The target was an iron (metal) dependent repressor of the DtxR family from Eubacterium pyruvativorans.

Target sequence: MPGNNERKVYDMRAKSHESGENYLEAILVLTEEKGYCRSVDVAEYLDITKPSVSVAVSRMVKDGYLETDQNKFLHLTEKGRRIASQTYEKHTFFLKKLKEAGVAEEIADVEACAMEHGISYDSFLKVKKMFQ

Starting minibinder sequence: SEEEIPLVINISAKSKKKAKKLAKEVKKIVKKYADIEEEGGYSKHYIILLKISKKDFEKLAKELKKKFGKLVKVKEKPDNYVIFIEDDEED

The two are predicted to dock like this:
Amino acid sequence: MPGNNERKVYDMRAKSHESGENYLEAILVLTEEKGYCRSVDVAEYLDITKPSVSVAVSRMVKDGYLETDQNKFLHLTEKGRRIASQTYEKHTFFLKKLKEAGVAEEIADVEACAMEHGISYDSFLKVKKMFQ
Amino acid sequence: SEEEIPLVINISAKSKKKAKKLAKEVKKIVKKYADIEEEGGYSKHYIILLKISKKDFEKLAKELKKKFGKLVKVKEKPDNYVIFIEDDEED
């Protein structure tokens, strides 16, 4: 094959938003802000396609993180809410620290997302105590 | 004339039976003030979507707080209202 030297276009936002934890966090945030959440709201919030969200939602329902109803409202289960809350806590903490360190808002959000998925909640709590 | 904006009432309880009962009581009060545009329930959850004026929202929120007390959390934003009614008591 002649050299395929396509420059990779780095898109940290797309990669960080594809994890299951990102979906659960988005559903938590959207439900707090709007009182409800549907797949279209998640797609708009994460700036991804509706088919991609539909696939993720179906998997999270099968795995016991979400429930849906006949009106397409998304409901976090106890299991899903725990993960969403932990992810949200990690996100907001890392975002705050990155911004305090002078990282630009857009970069801080993307990097906070990457950090929150790269650390267990138990480890996060130990790191969090270092800043208290 | 008063402008109507979205109101979402998000109901949850510790059981499906409690959530359905709570939703019925809430809907009886809501219907005094506005027509329900969309609603849906599943398992321990029930969601009601409607549009309401600020004046009617204040009356509705007051009546809900009177009946359900500490279960009611109200969020008022410029473009929408959200009421959470969460019954965390176990059977």

All structures and binding outcomes described here were predicted by computer, not measured.

## Round 1: position 8

V8Q was predicted to render the binder far less potent. Val8, on the binder's first strand, had packed against target Lys34, Gly35 and Tyr36, but with glutamine no reliable complex could be modelled. The longer side chain probably did not fit so close to the target's loop. The starting design remained the baseline.

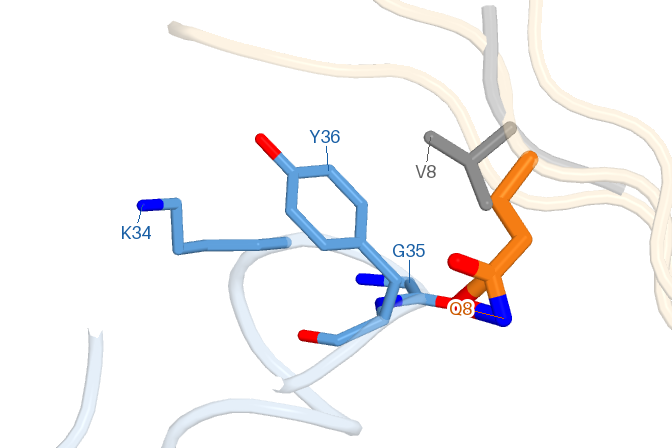
V8Q beside target Lys34, Gly35 and Tyr36, with the old side chain gray, the new one orange and target residues blue. Each close-up shows one of several predicted models, with close polar atoms joined by dashes; the text goes by what most predictions agree on, which may be fewer bonds.

## Round 2: positions 77 and 80

When K77R/N80H was introduced, predicted binding improved. Binder Lys77 had only grazed target Glu33, and binder Asn80 had grazed Glu33 and Lys34. Arg77 now formed a salt bridge with Glu33, while His80 hydrogen-bonded to that residue's backbone. Either contact could have helped, and both substitutions entered the baseline.

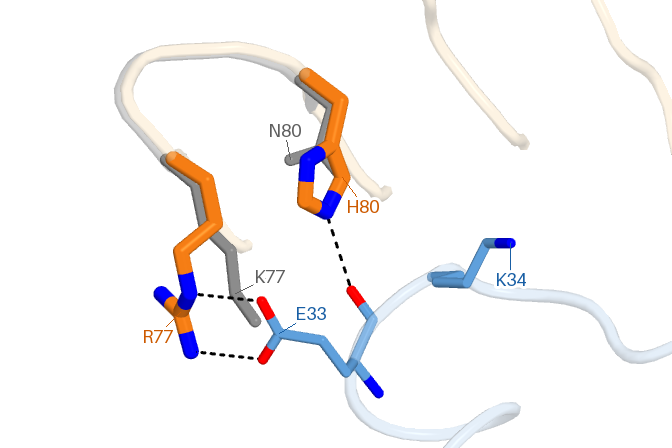
K77R/N80H with target Glu33 and Lys34.

## Round 3: position 10

Calculations indicated that N10Y strongly disfavored complex formation. Binder Asn10 had hydrogen-bonded to the backbone of target Gly35, and the variant had no dependable docking. An aromatic ring was probably too large to replace a compact amide there. Asn10 was kept.

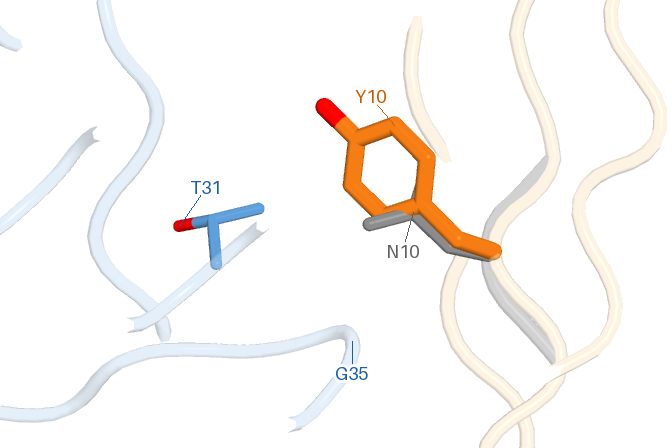
N10Y laid onto the earlier design's pose, with target Thr31 and Gly35.

## Round 4: position 77

R77E made the binder less potent in the prediction. The salt bridge to target Glu33 disappeared, and binder Glu77 found no lasting partner. Placing one carboxylate near another was likely unfavorable, so the baseline retained Arg77.

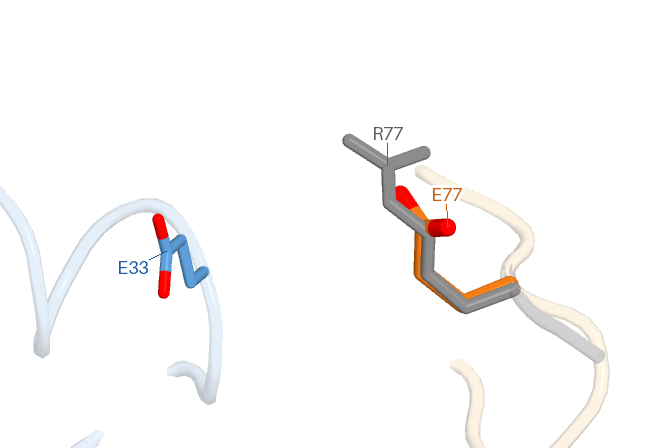
R77E with target Glu33.

## Round 5: positions 38 and 49

With E38R/L49Y in the baseline, modelled binding was greatly weakened. Binder Glu38 had formed a salt bridge with the target's Arg38, and binder Leu49 had rested on target Phe73. No trustworthy complex emerged. Repulsion between two arginines or crowding by the tyrosine could have been responsible, and neither substitution was kept.

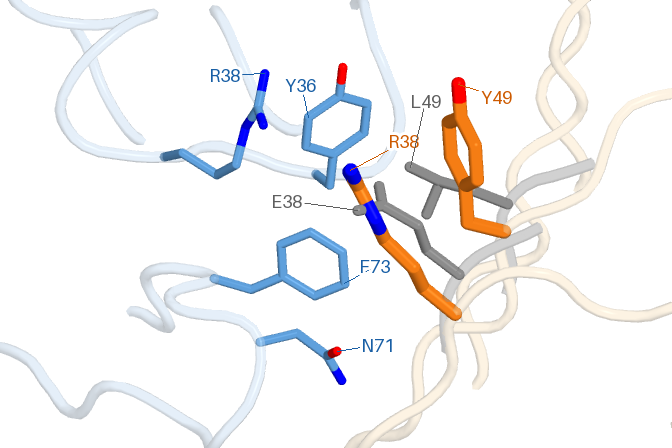
E38R/L49Y with target Tyr36, Arg38, Asn71 and Phe73.

## Round 6: positions 49 and 77

L49V/R77N was calculated to disfavor the complex heavily. The shorter binder Val49 scarcely reached target Phe73, and binder Asn77 only brushed target Glu33. Hydrophobic packing and a salt bridge were lost together, so their costs could not be separated. The pair was dropped.

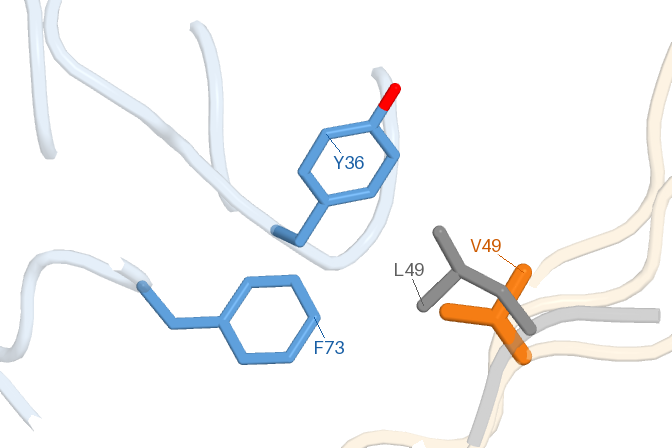
L49V with target Tyr36 and Phe73.

## Round 7: positions 49 and 80

L49M/H80Q lowered the binder's predicted potency. Binder Met49 kept leucine's contact with target Phe73 and added Tyr36, while the backbone hydrogen bond from binder position 80 moved from target Glu33 to Lys34. At target Gly35, binder Asn10 gained packing and Val82 lost it. These exchanges did not clearly explain the decline, and the baseline stood.

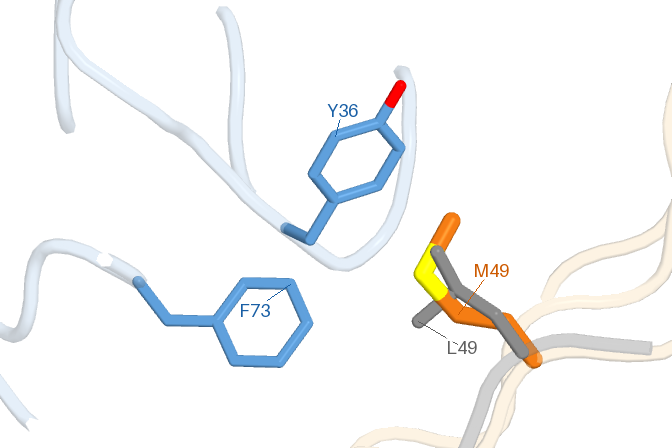
L49M with target Tyr36 and Phe73.

## Round 8: position 8

Introducing V8A improved predicted binding. Binder Val8 had touched target Gly35 and Tyr36, whereas alanine touched only Gly35. However, binder Asn10 now packed on Gly35 and binder Leu49 on Tyr36. The smaller side chain may have let the binder's sheet settle closer to this loop. Ala8 joined the baseline.

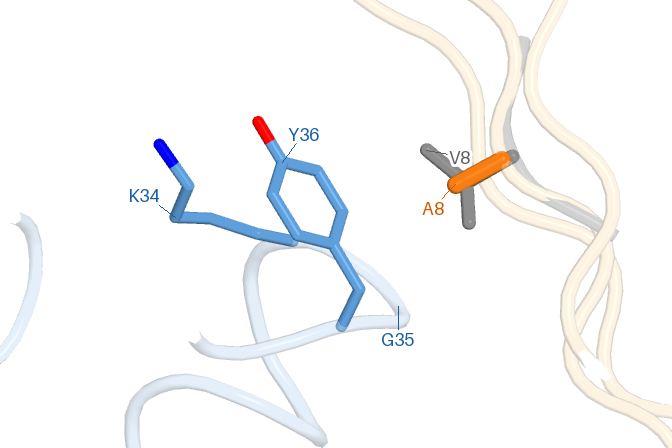
V8A with target Lys34, Gly35 and Tyr36.

## Round 9: position 75

Calculations indicated that K75Y was about neutral toward complex formation. Binder Lys75 had made a salt bridge and a backbone hydrogen bond with target Glu32, and tyrosine kept neither. Binder Arg77 gained hydrogen bonds to the backbone of target Glu32 and Glu33, and binder Phe84 reached target Thr31, perhaps compensating. Lys75 stayed.

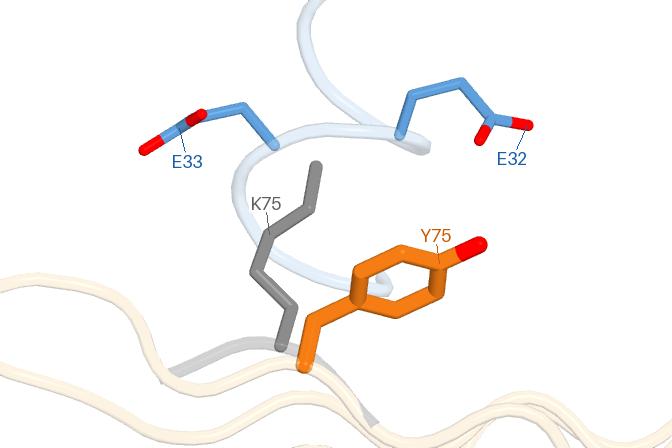
K75Y with target Glu32 and Glu33.

## Round 10: positions 38 and 49

E38W/L49S left the binder far less potent in the model, and it docked differently. Binder Trp38 gave up the salt bridge to target Arg38, packing instead on target Glu67, Asp69 and His75 and hydrogen-bonding to Glu67. Binder Ser49 traded leucine's packing on target Tyr36 and Phe73 for hydrogen bonds to Asp69 and Asn71. The new contacts apparently could not replace the original arrangement, and the pair was discarded.

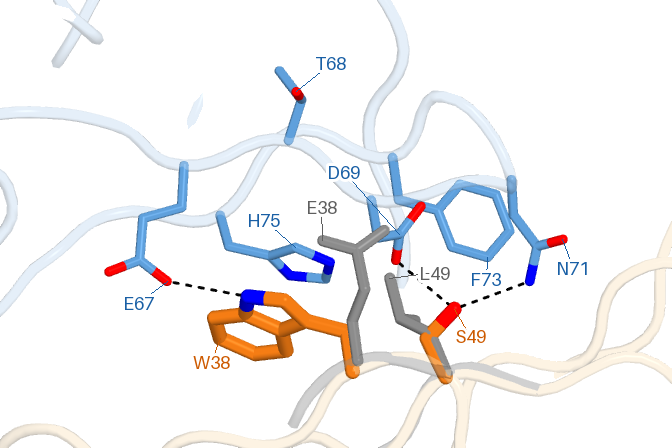
E38W/L49S with the old binder laid onto the new pose, showing target Glu67, Thr68, Asp69, Asn71, Phe73 and His75.

## Round 11: position 75

When K75E was introduced, predicted binding was essentially unchanged. Binder Glu75 lost lysine's contacts with target Glu32, but binder Lys73 took over the salt bridge, and Arg77 again bonded to the backbone of target Glu32 and Glu33. Binder Asn10 lost its packing on target Gly35. Nearby basic residues seemed to cover even a charge reversal. The baseline was retained.

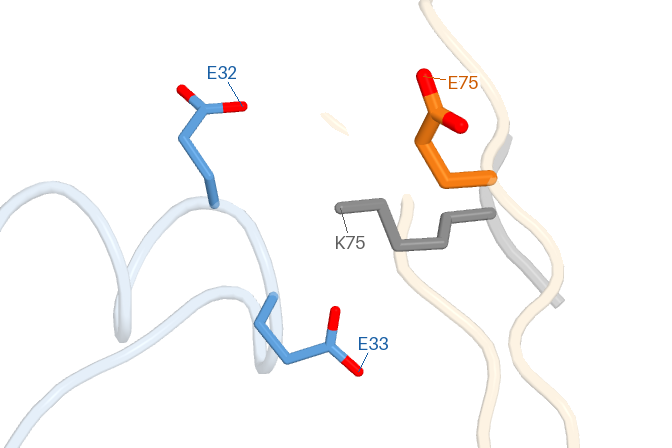
K75E with target Glu32 and Glu33.

## Round 12: position 8

A8M was computed to disfavor the complex strongly. Binder Ala8 had sat against target Gly35, and methionine yielded no credible bound structure. Since both polar glutamine and nonpolar methionine had fared badly, size appeared to be the constraint. Ala8 remained.

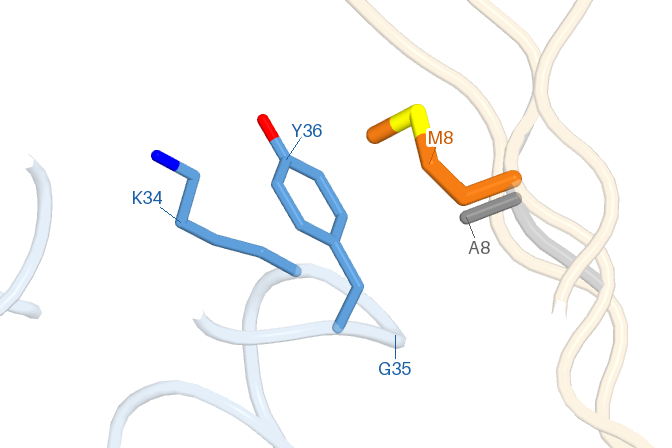
A8M with target Lys34, Gly35 and Tyr36.

## Round 13: position 38

E38Y rendered the binder less potent by prediction. Binder Tyr38 hydrogen-bonded to target Asn71 and packed on Asn71 and Phe73, but the salt bridge to target Arg38 was gone. This single substitution suggested that the charge pair was worth more than the added packing. Glu38 was kept.

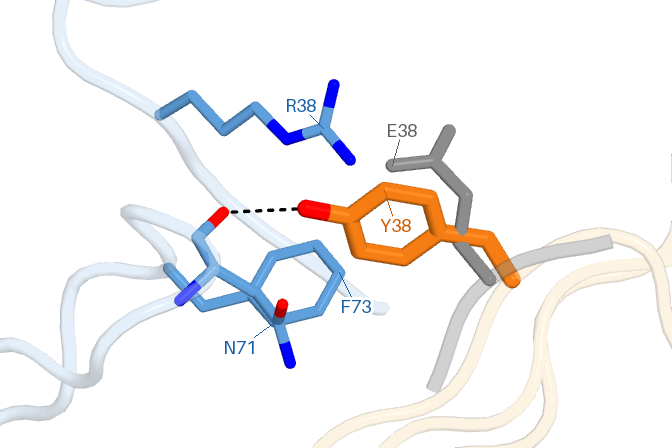
E38Y with target Arg38, Asn71 and Phe73.

## Round 14: position 75

With K75R, modelled binding stayed about the same. Binder Arg75 preserved the positive charge yet made only glancing contact with target Glu32, losing lysine's salt bridge and hydrogen bond. Three very different replacements had now been tolerated, implying that those bonds were dispensable. The baseline kept lysine.

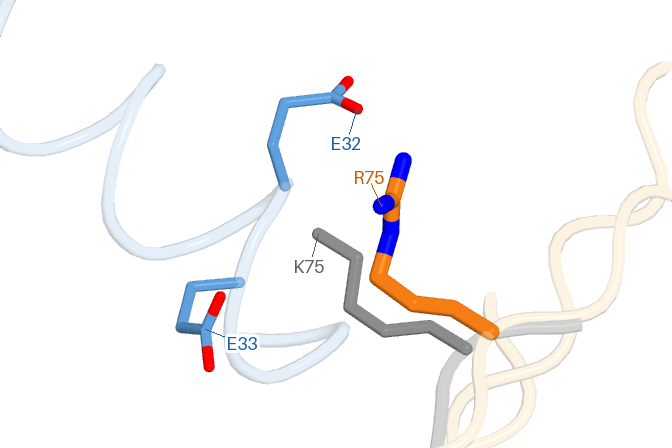
K75R with target Glu32 and Glu33.

## Round 15: position 42

Calculations indicated that Y42N favored complex formation. Binder Tyr42 had packed on target Glu67, whereas asparagine hydrogen-bonded to Glu67 and to the backbone of Thr68. Elsewhere, binder Phe84 gained target Thr31, and binder Asn10 lost its packing on target Gly35. A smaller residue may have fitted this polar target strand better than a ring did. Asn42 entered the baseline.

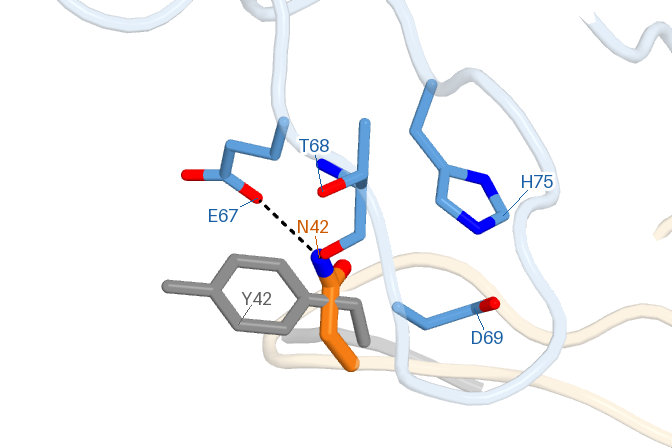
Y42N with target Glu67, Thr68, Asp69 and His75.

## Round 16: position 77

R77Y made the binder neither more nor less potent in the prediction. Binder Tyr77 packed on target Glu33 in place of the salt bridge, and binder Lys75 formed a salt bridge with target Glu32. Binder Phe84 lost target Gly35, while binder Glu86 was no longer near the like-charged Glu32. These changes seemed to balance, so a positive charge at 77 was not essential. Arg77 stayed.

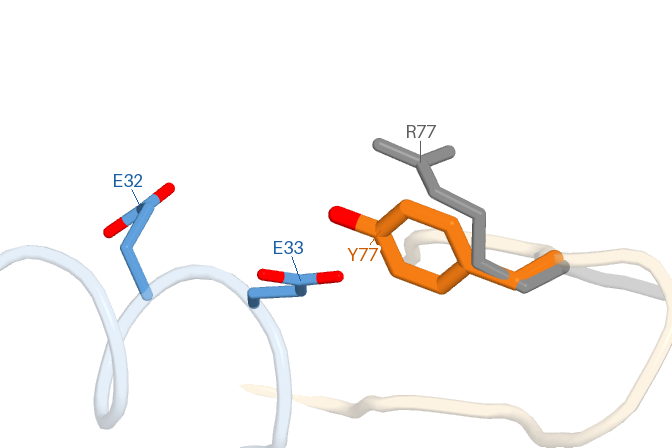
R77Y with target Glu32 and Glu33.

## Round 17: position 42

When N42G was introduced, predicted binding hardly changed. Asparagine's bonds to target Glu67 and Thr68 vanished, but the backbone of binder Gly42 bonded to target His75, and binder Ser43 bonded to Glu67 through both backbone and side chain. Binder Phe84 lost target Thr31. The earlier gain may therefore have come from removing tyrosine's bulk and allowing close hydrogen bonds, whichever residue supplied them. Asn42 was retained.

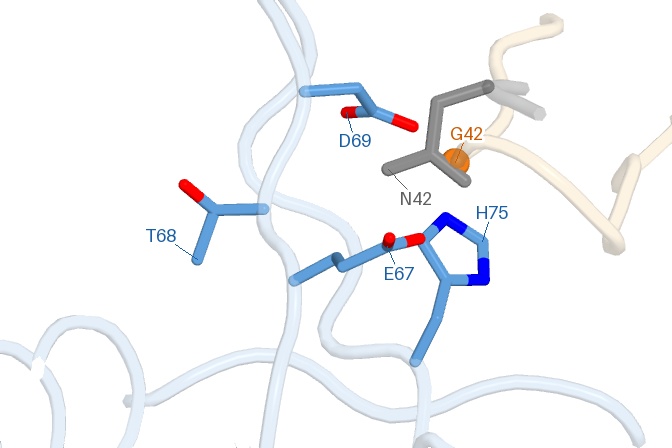
N42G with target Glu67, Thr68, Asp69 and His75.

## Round 18: positions 41 and 75

G41Y/K75F was calculated to disfavor the complex sharply. The backbone of binder Gly41 had bonded to target Asp69, and binder Lys75 to the backbone of target Glu32. The variant could not be placed with confidence. Because position 75 had tolerated tyrosine, crowding at 41 was the likelier cause, though it was never tested alone. Neither substitution was kept.

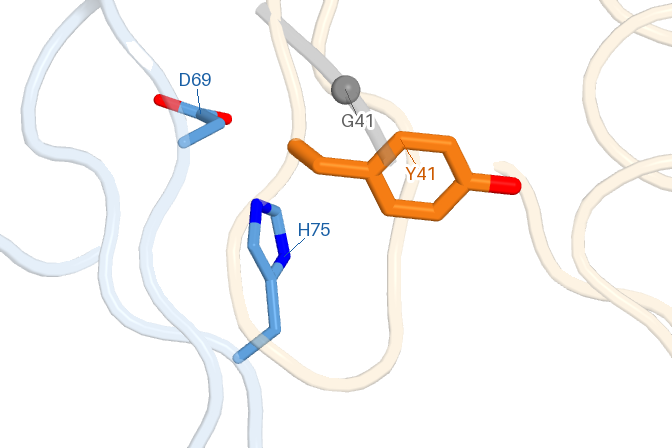
G41Y laid onto the earlier design's pose, with target Asp69 and His75.

## Round 19: positions 77 and 84

R77E/F84D greatly reduced predicted potency, leaving no reliable complex. Binder Arg77 had paired with target Glu33, and binder Phe84 had covered target Thr31, Glu32 and Gly35. R77E alone had been less damaging on an earlier baseline, so replacing the ring with another acid near these glutamates probably added to the loss. The baseline stood.

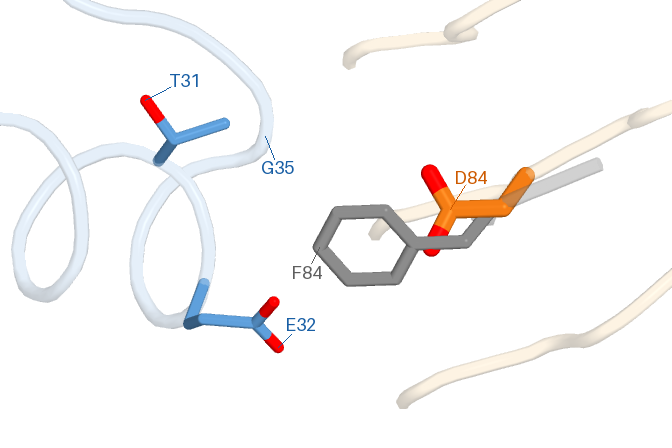
F84D with target Thr31, Glu32 and Gly35.

## The resulting design

The best design carried V8A/Y42N/K77R/N80H. It had a confidently modelled interface and was predicted to bind far better than the starting design.

Final sequence: SEEEIPLAINISAKSKKKAKKLAKEVKKIVKKYADIEEEGGNSKHYIILLKISKKDFEKLAKELKKKFGKLVKVKERPDHYVIFIEDDEED

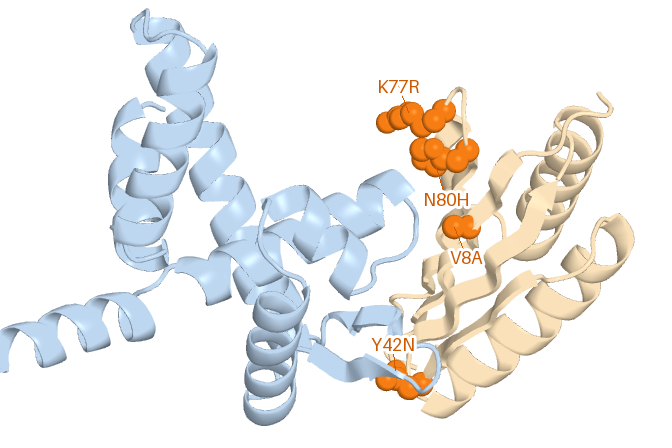
The final complex, with the target pale blue, the binder pale orange and the side chains that differ from the start as orange spheres.

## What the predictions favored

Around the target's Gly35 loop, the predictions favored a close fit: alanine at binder position 8 and asparagine at 10. Longer side chains at 8 and tyrosine at 10 were strongly disfavored.

Target Tyr36, Phe73 and His75 offered a packing surface, covered by binder Ile47 and Leu49, with His45 on His75. Every variant that replaced Leu49 fared worse, although each carried a second substitution. Beside this surface, the predictions favored glutamate at binder position 38, opposite the target's arginine.

Along target Glu67 to Asn71, small residues and backbone hydrogen bonds were preferred. Asparagine or glycine served at binder position 42, and position 41 was probably best left as glycine.

At the acidic helix end bearing target Glu32 and Glu33, the favored arrangement had arginine or tyrosine at binder position 77, together with His80 and the packing of Val82 and Phe84. Position 75 was permissive. The changes to avoid were an acid at 77, probably one at 84, and added bulk where the two backbones met.